A leucine sits on one strand of rat growth/differentiation factor 15, with a methionine and valines nearby and more polar loops alongside. This is our target, and the binder is an antibody Fv.

Target sequence: SAHLHPRDSCPLGPGRCCHLETVQATLEDLGWSDWVLSPRQLQLSMCVGECPHLYRSANTHALIKARLHGLQPDRVPAPCCVPSSYTPVVLMHRTDSGVSLQTYDDLVAQGCHCA

Starting design: VH: QVQLVQSGAEVKKPGASVKVSCKASGYTFTKYVINWMRQAPGQGLEWMGWIISFYGQTTYADKFQGRVTFTLDTSISTAYMELSRLRSDDTAVYYCARTPIDTSAYNMDYWGQGTLVTVSS VL: DVVMTQSPLSLPVTLGQPASISCRSSQSLYWGSSKNLLHWYLQKPGQSPQLLIYLASNRASGVPDRFSGSGSGTDFTLKISRVEAEDVGVYYCMQIAYVPLTFGQGTKLEIK

Here is the predicted structure of the unmutated complex.
């Protein structure tokens, strides 16, 4: 339906709206050097940018939130740029019981939307 | 019954590449890591690295970084190890072995039968 | 890389007698409150290695009571209380505390 179509293009110009940005972080940057064995460096994708009206709305609630923000900005905040999906990463790390290879399903963002 | 079946022996010349396969059966391939080791004739074991069967995430021992590549074909539960720019001291039996993901001990409980790679001029 | 040093490298033993294999690491393998991050493997003649002892002292499934592991920090021992014919092979210690994972040189156990 046309009434529920989020915008695909950013009305604020390129790079200003909610999108993935990748940063590199070492184990030292994260304070994990004492317990994580592998990987030694992480490529972390993060969701950054602004969520203007209707831009990449995650769901109907986000759409309502955006509209209510326009009407009652003091009571309803604008939607936030958050992950819509994640790329799993496995960490090899020390535990109290040994060394674990453990999957982290929510560590690295793969996609972004406005909620 | 858990099995890891490796490809047959190979004879290569220095400077060539070799690709060894490791086909898994009898367990859920994606719940395990595949380790790769080698054993030169009359020598001990050397760990080369591992690949996560579900995600293709790899770790390589520094000694092999830049020469070894681990890959997967999850549709046939098979892991591959490719070693390039072969030298005579790469002559060894190469083994794959599995380790469970999300366990507190890094156990290699099942190993393949080994693949002899001979590098001679 | 962490260097694992085994002794002896060759171990002839009379059937029914005890055997002891030493493994030393170049760095401490003790982590957390209680765990030593070291495993023992046995490679019988013509076979692939098999897990024998994990985390220094725990027997793997199906491993007889005559095998025991002990040690802490940098010094580890595998003991066989009474050697049987099927115990022949090469014994390897392996550390799992540092990447790359590293093995000892192996100890070849033979019946004299």

Every structure and binding effect here comes from computation, and none has been measured. H: and L: mark the antibody's heavy and light chains, and residues without a prefix belong to the target. Numbering runs sequentially along each chain and follows no antibody scheme. Each variant is built on the current lead, the best design so far.

The first variant combines H:isoleucine 101 to alanine, H:aspartate 102 to isoleucine and L:valine 99 to isoleucine. Relative to the start, it seems to leave predicted complex formation just as poor. Neither design settles into a reliable position on the target, so there are no contacts to compare.

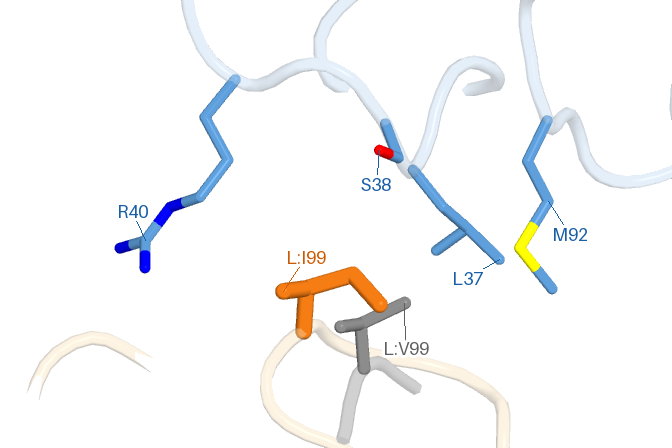
L:valine 99 to isoleucine near Leu37, Arg40 and Met92, with the old side chain gray, the new one orange and the target's residues blue. Throughout, dashed lines are the polar contacts of just the one model drawn; the text follows the consensus of the predictions, so the two can differ.

Next come H:serine 104 to aspartate in CDR-H3 and L:lysine 35 to valine in CDR-L1. The predicted verdict is a large gain, making this the current lead. The antibody now takes a definite position: H:Asp104 hydrogen bonds to Thr95 and Ser97 and pairs backbones with Val99, while L:Val35 rests against Ser97. A carboxylate plausibly suits that loop's hydroxyl groups, though the two replacements share the credit.

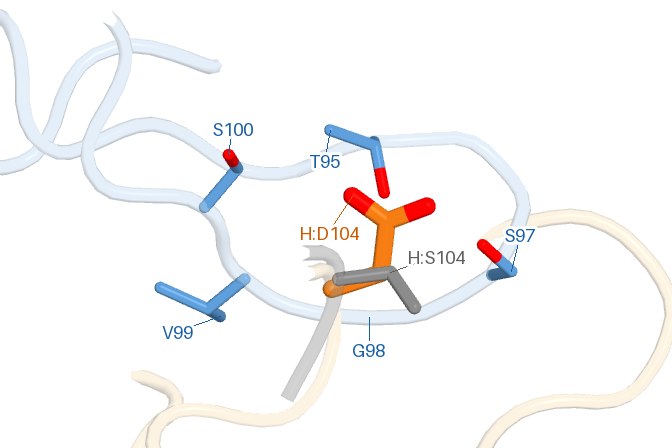
H:serine 104 to aspartate, beside Thr95, Ser97 and Val99.

With H:tryptophan 50 to leucine and H:isoleucine 52 to valine in CDR-H2, the antibody is predicted to bind about as well as the current lead, which stays, as it does after any tie. H:Leu50 only grazes Leu101, where tryptophan sat snugly, but H:Val52 still meets Val90. Smaller hydrophobic groups appear tolerable here.

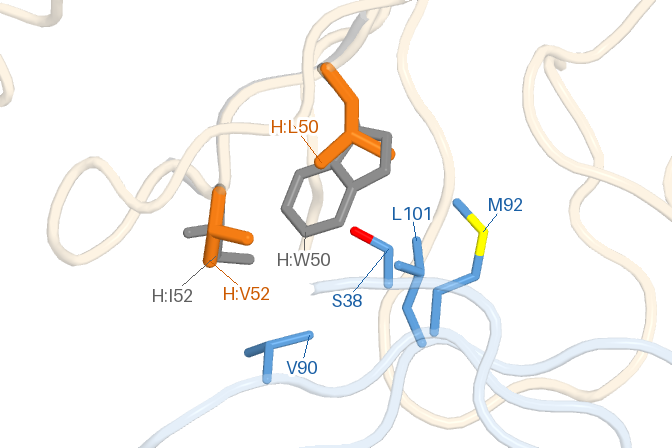
H:tryptophan 50 to leucine and H:isoleucine 52 to valine, with Val90, Met92 and Leu101.

In CDR-H3, H:aspartate 102 to glycine, H:alanine 105 to glutamate and H:tyrosine 106 to phenylalanine are together neutral for modelled binding. The backbone hydrogen bonds to Leu101 and Val99 survive, probably because they use no side-chain atoms. H:Phe106 keeps the ring against Met92 and Leu101 but lets go of Val99.

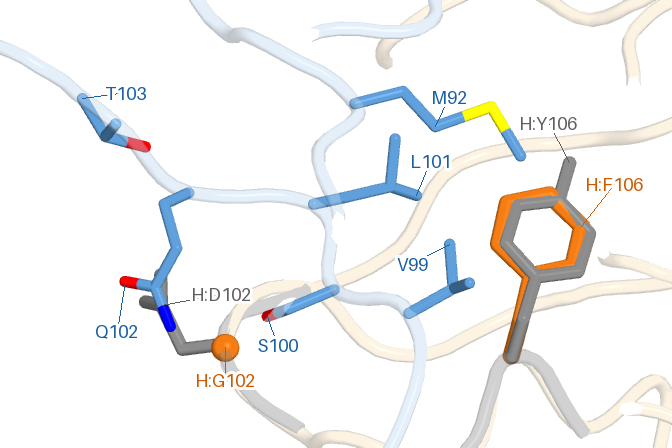
H:tyrosine 106 to phenylalanine and H:aspartate 102 to glycine, with Met92, Val99 and Leu101.

Returning L:valine 35 to lysine, along with L:tyrosine 98 to glutamine, seems to leave predicted complex formation unaffected. Lysine lies against Ser97 as valine did, and L:Gln98 brushes Leu37 and Arg94 as lightly as tyrosine. This hints that the earlier gain owed more to H:Asp104.

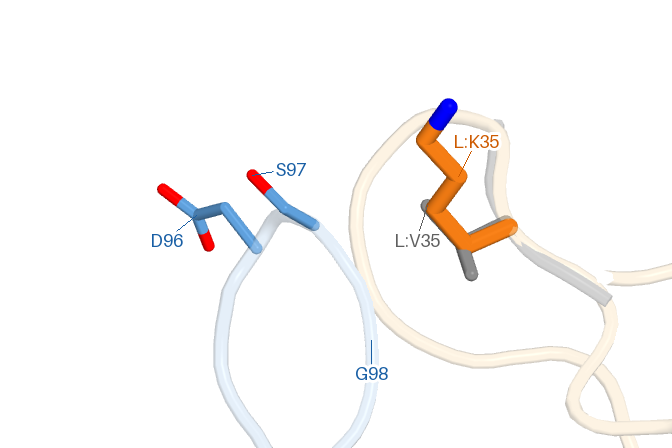
L:valine 35 to lysine, beside Asp96, Ser97 and Gly98.

Another variant pairs H:aspartate 102 to glutamate with H:aspartate 104 to leucine. The computed verdict is a loss, and the antibody's placement becomes uncertain. Leucine cannot reproduce aspartate's hydrogen bonds to Thr95 and Ser97, and the longer glutamate may fit poorly beside the target strand. Either could be responsible.

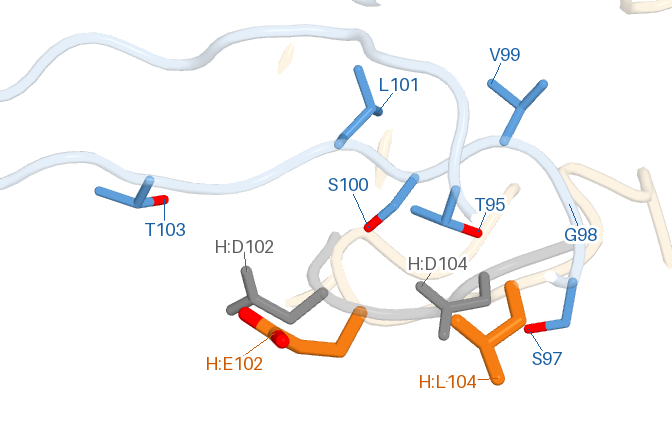
H:aspartate 104 to leucine and H:aspartate 102 to glutamate, with Thr95, Ser97 and Leu101.

Carrying H:aspartate 102 to glycine and H:asparagine 107 to aspartate, the antibody is expected to bind about as well as the current lead. Glycine again preserves the backbone pairing with Leu101, and neither H:Asn107 nor H:Asp107 makes lasting contact with the target.

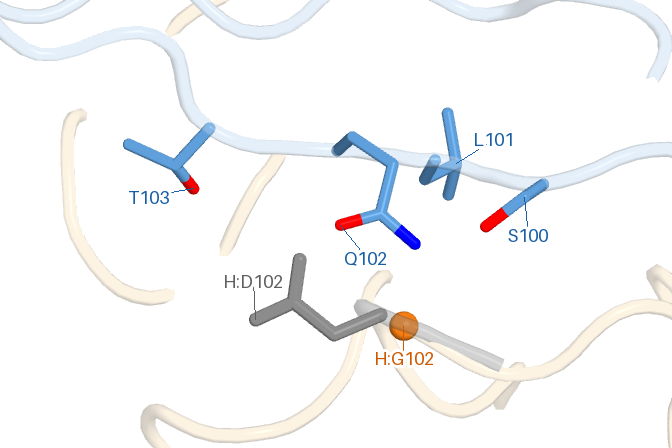
H:aspartate 102 to glycine, along Ser100 through Thr103.

Combining H:valine 33 to alanine, L:valine 35 to lysine and L:tyrosine 98 to glutamine is favorable for predicted binding, and all three enter the current lead. The light-chain pair was neutral by itself, which points to H:Ala33 in CDR-H1. It touches Leu101 less than valine did, while H:Asp102 gains a hydrogen bond to Thr103 and H:Asp104 loses those to Ser97 and Val99. Removing bulk may let CDR-H3 reseat along the strand.

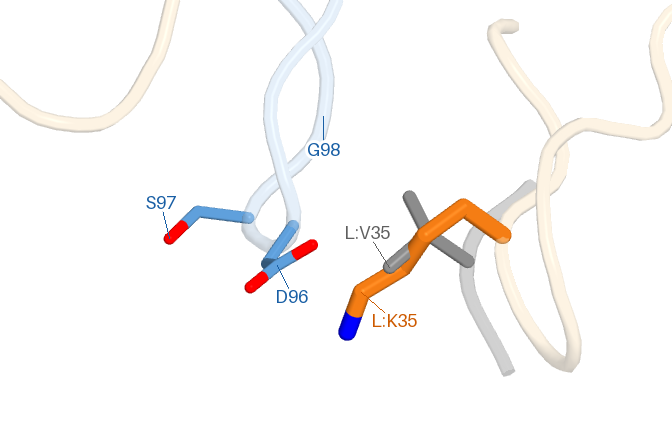
L:valine 35 to lysine, with Asp96, Ser97 and Gly98.

Together, H:aspartate 102 to glutamate, H:alanine 105 to proline and L:isoleucine 96 to alanine seem to strongly disfavor predicted complex formation. No dependable binding position remains. Glutamate may overshoot Thr103, proline constrains the loop and lacks a backbone NH, and alanine offers Val99 less surface than isoleucine did.

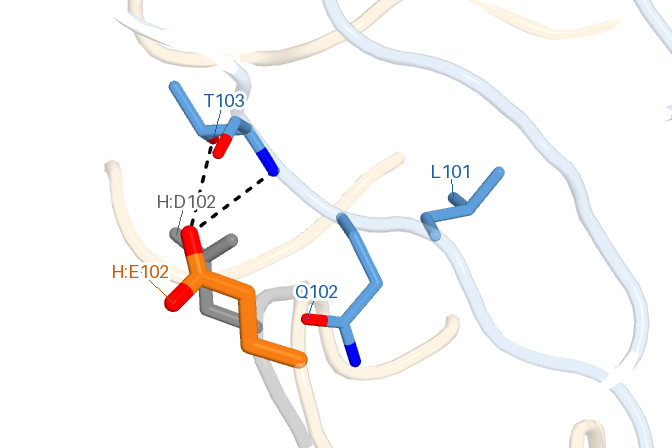
H:aspartate 102 to glutamate, beside Leu101, Gln102 and Thr103.

Now take H:proline 100 to glutamate, L:leucine 37 to glutamate and L:proline 100 to tryptophan. The prediction is a loss. L:Glu37 forms a salt bridge with Arg94 and L:Trp100 reaches the target's Leu37 and Arg40, but H:Tyr106 no longer leans on Val99, nor L:Trp31 on Arg94. The new contacts may not repay those losses or the cost of burying charge.

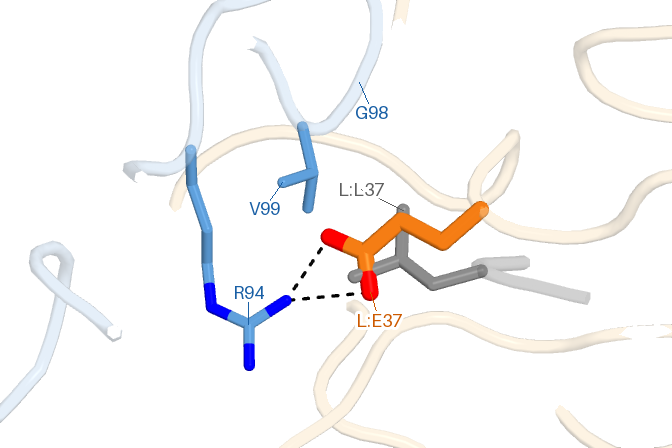
L:leucine 37 to glutamate, with Arg94, Gly98 and Val99.

A variant with H:tryptophan 50 to phenylalanine and L:leucine 37 to histidine is modelled to bind about as well as the current lead. Phenylalanine keeps Leu101 while giving up Ser38 and Met92, and histidine covers Gly98 and Val99 as leucine did. Both apparently preserve enough of the fit.

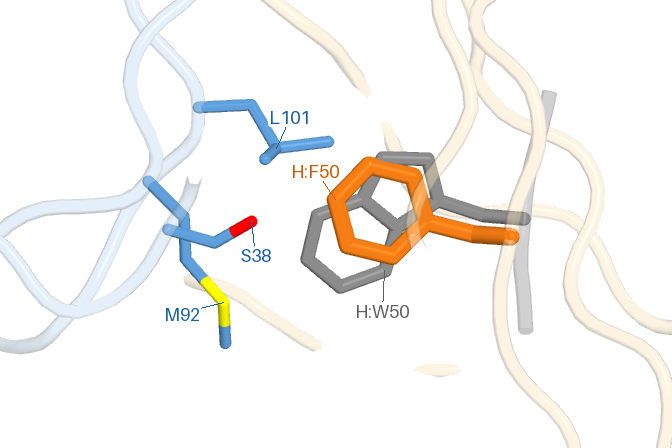
H:tryptophan 50 to phenylalanine, near Ser38, Met92 and Leu101.

In CDR-L3, L:alanine 97 to tyrosine with L:valine 99 to alanine is slightly unfavorable for computed binding. Tyrosine retains the backbone hydrogen bond to Arg94 and adds packing there, but alanine hardly reaches the target's Leu37. That thinner hydrophobic contact may explain the dip.

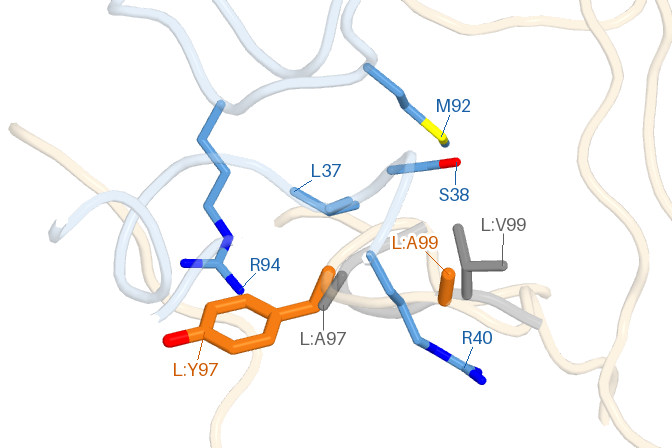
L:alanine 97 to tyrosine and L:valine 99 to alanine, with Leu37, Arg40 and Arg94.

The set of H:tryptophan 50 to leucine, H:tyrosine 55 to asparagine and L:tyrosine 30 to leucine seems to strongly favor predicted complex formation, and gives us a new current lead. H:Asn55 trades tyrosine's packing for a hydrogen bond to the Pro88 backbone, and neighboring H:Phe54 takes over the contacts with Pro88 and Thr103. H:Leu50 holds Leu101, while L:Leu30 stays off the target. A better-fitting CDR-H2 is a likely explanation, though no replacement is isolated.

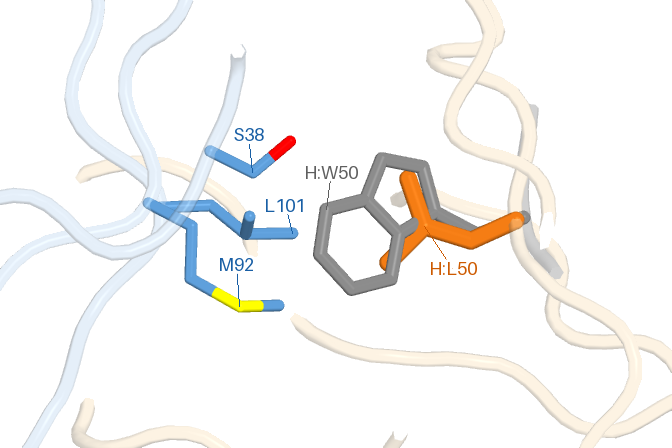
H:tryptophan 50 to leucine, near Ser38, Met92 and Leu101.

Next are H:glutamine 57 to histidine, H:threonine 59 to asparagine and L:alanine 97 to isoleucine. The modelled verdict is a large loss. The latter two keep their hydrogen bonds to Ser38 and Arg94. Histidine, however, loses glutamine's packing and hydrogen bond at Val90, and H:Asn55 releases Pro88. A loosened grip on this stretch of backbone may be the cause.

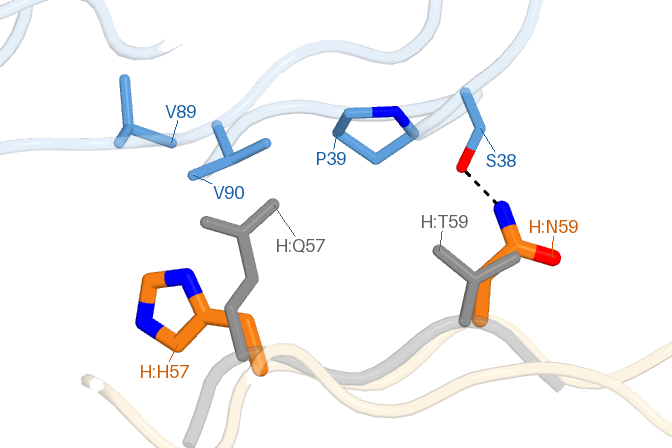
H:glutamine 57 to histidine and H:threonine 59 to asparagine, with Ser38, Val89 and Val90.

With H:isoleucine 52 to methionine, H:isoleucine 101 to phenylalanine and L:tryptophan 31 to tyrosine, the antibody is predicted to bind worse than the current lead. The heavy-chain replacements still meet Val90 and Leu101, but L:Tyr31 lacks tryptophan's hydrogen bond to the Thr95 backbone, and H:Asp102 loses one to Thr103. Keeping the packing apparently isn't enough.

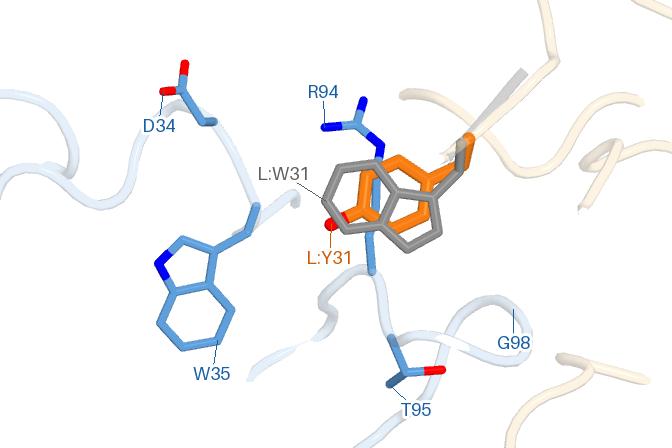
L:tryptophan 31 to tyrosine, near Trp35, Arg94 and Thr95.

The combined effect of L:tryptophan 31 to histidine, L:leucine 37 to glutamine and L:alanine 97 to isoleucine is unfavorable for predicted binding. Histidine bonds to the backbone of Asp34 instead of Thr95, glutamine swaps packing on Val99 for a hydrogen bond, and isoleucine keeps the Arg94 bond. H:Tyr106 also stops covering Val99, so lost hydrophobic burial may contribute.

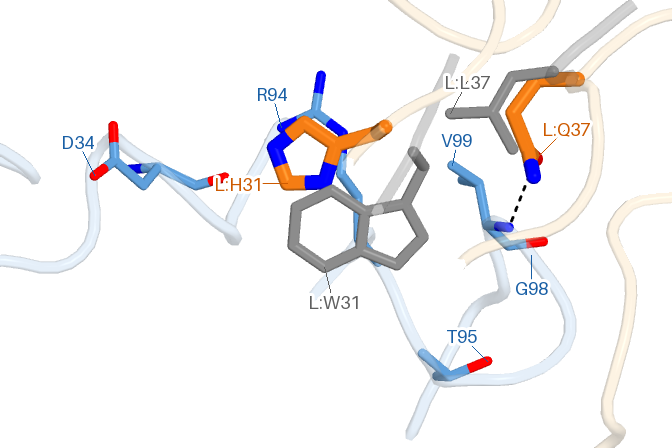
L:tryptophan 31 to histidine and L:leucine 37 to glutamine, with Asp34, Thr95 and Val99.

Changing H:phenylalanine 54 to leucine, H:threonine 103 to aspartate and L:tryptophan 31 to proline seems to disfavor modelled complex formation. Leucine only skims Pro88, Val90 and Thr103, and proline loses the indole's packing against Arg94. New backbone bonds from H:Asp103 to Ser100 and L:Pro31 to Arg94 apparently cannot replace those aromatic surfaces.

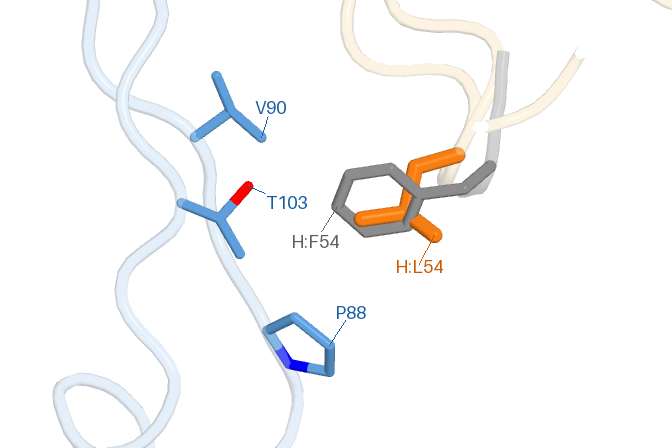
H:phenylalanine 54 to leucine, with Pro88, Val90 and Thr103.

Back in CDR-H3, consider H:threonine 99 to valine, H:aspartate 102 to glycine and H:aspartate 104 to serine. The computed verdict is neutral. Valine loosens contact with Leu101 and glycine gives up Thr103, but the backbone pairing holds, and the H:Ser104 backbone bonds to Ser97 and Ser100. In this setting neither aspartate appears essential.

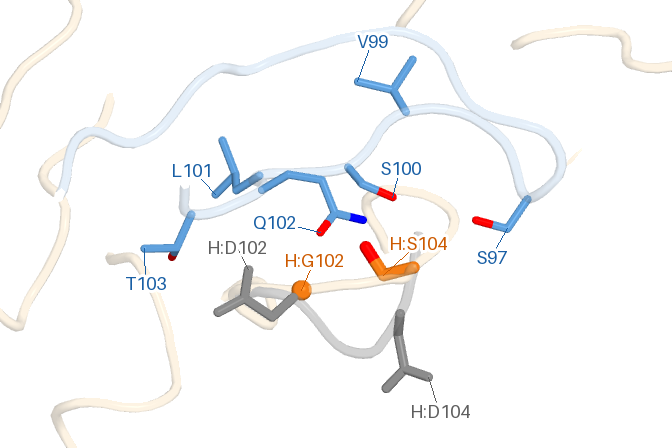
H:aspartate 102 to glycine and H:aspartate 104 to serine, with Ser97, Leu101 and Thr103.

A variant pairing H:aspartate 102 to glycine with L:lysine 35 to arginine is expected to bind worse than the current lead. Arginine adds hydrogen bonds to the Asp96 and Ser97 backbones, yet glycine drops Thr103, H:Leu50 and H:Thr99 leave Leu101, and the H:Asp62 salt bridge to Arg40 breaks. Glycine was tolerated in other combinations, so suspicion falls on arginine or the pairing.

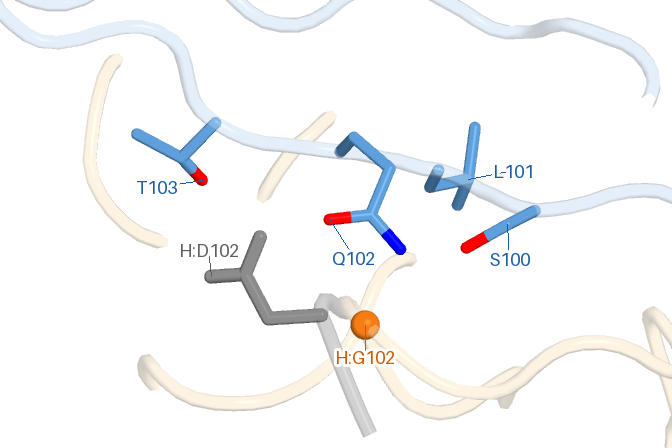
H:aspartate 102 to glycine, beside Ser100 through Thr103.

The best design overall is the lead carrying H:Ala33, H:Leu50, H:Asn55, H:Asp104, L:Leu30 and L:Gln98, which is predicted to bind far better than the start.

Final design: VH: QVQLVQSGAEVKKPGASVKVSCKASGYTFTKYAINWMRQAPGQGLEWMGLIISFNGQTTYADKFQGRVTFTLDTSISTAYMELSRLRSDDTAVYYCARTPIDTDAYNMDYWGQGTLVTVSS VL: DVVMTQSPLSLPVTLGQPASISCRSSQSLLWGSSKNLLHWYLQKPGQSPQLLIYLASNRASGVPDRFSGSGSGTDFTLKISRVEAEDVGVYYCMQIAQVPLTFGQGTKLEIK

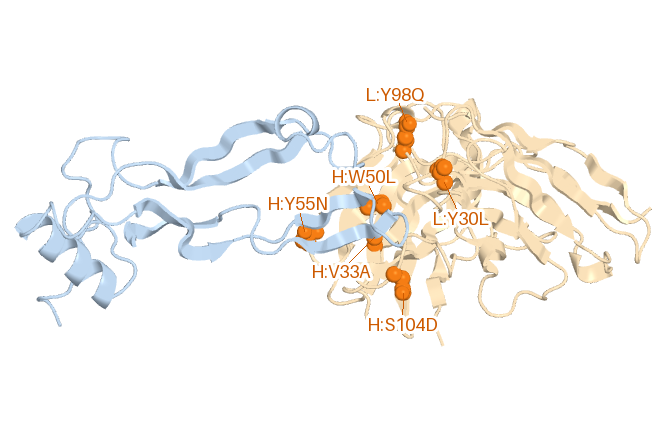
The whole final complex, with the target pale blue, the binder pale orange and side chains that differ from the start as orange spheres.

The predictions favor a binder that pairs with the target's strand backbone and covers its hydrophobic side chains. H:Asp102 and H:Tyr106 supply the pairing, with Leu101 and Val99. H:Leu50, H:Thr99 and H:Ile101 surround Leu101, with a small H:Ala33 nearby. H:Ile52 and an aromatic H:Phe54 cover Val90, the H:Tyr106 ring meets Met92, and L:Leu37 shields Val99.

Around that core, they favor amides at H:Asn55 and H:Gln57 to bond with the Pro88 and Val90 backbones, the indole of L:Trp31 at Arg94 and Thr95, and a hydrophobic L:Val99 against the target's Leu37.

They disfavor variants that replace L:Trp31, H:Phe54 or H:Gln57, or lengthen H:Asp102 to glutamate, although each of those replacements came with others. They also caution against adding a salt bridge or hydrogen bond at the expense of packing around Val99 and Leu101.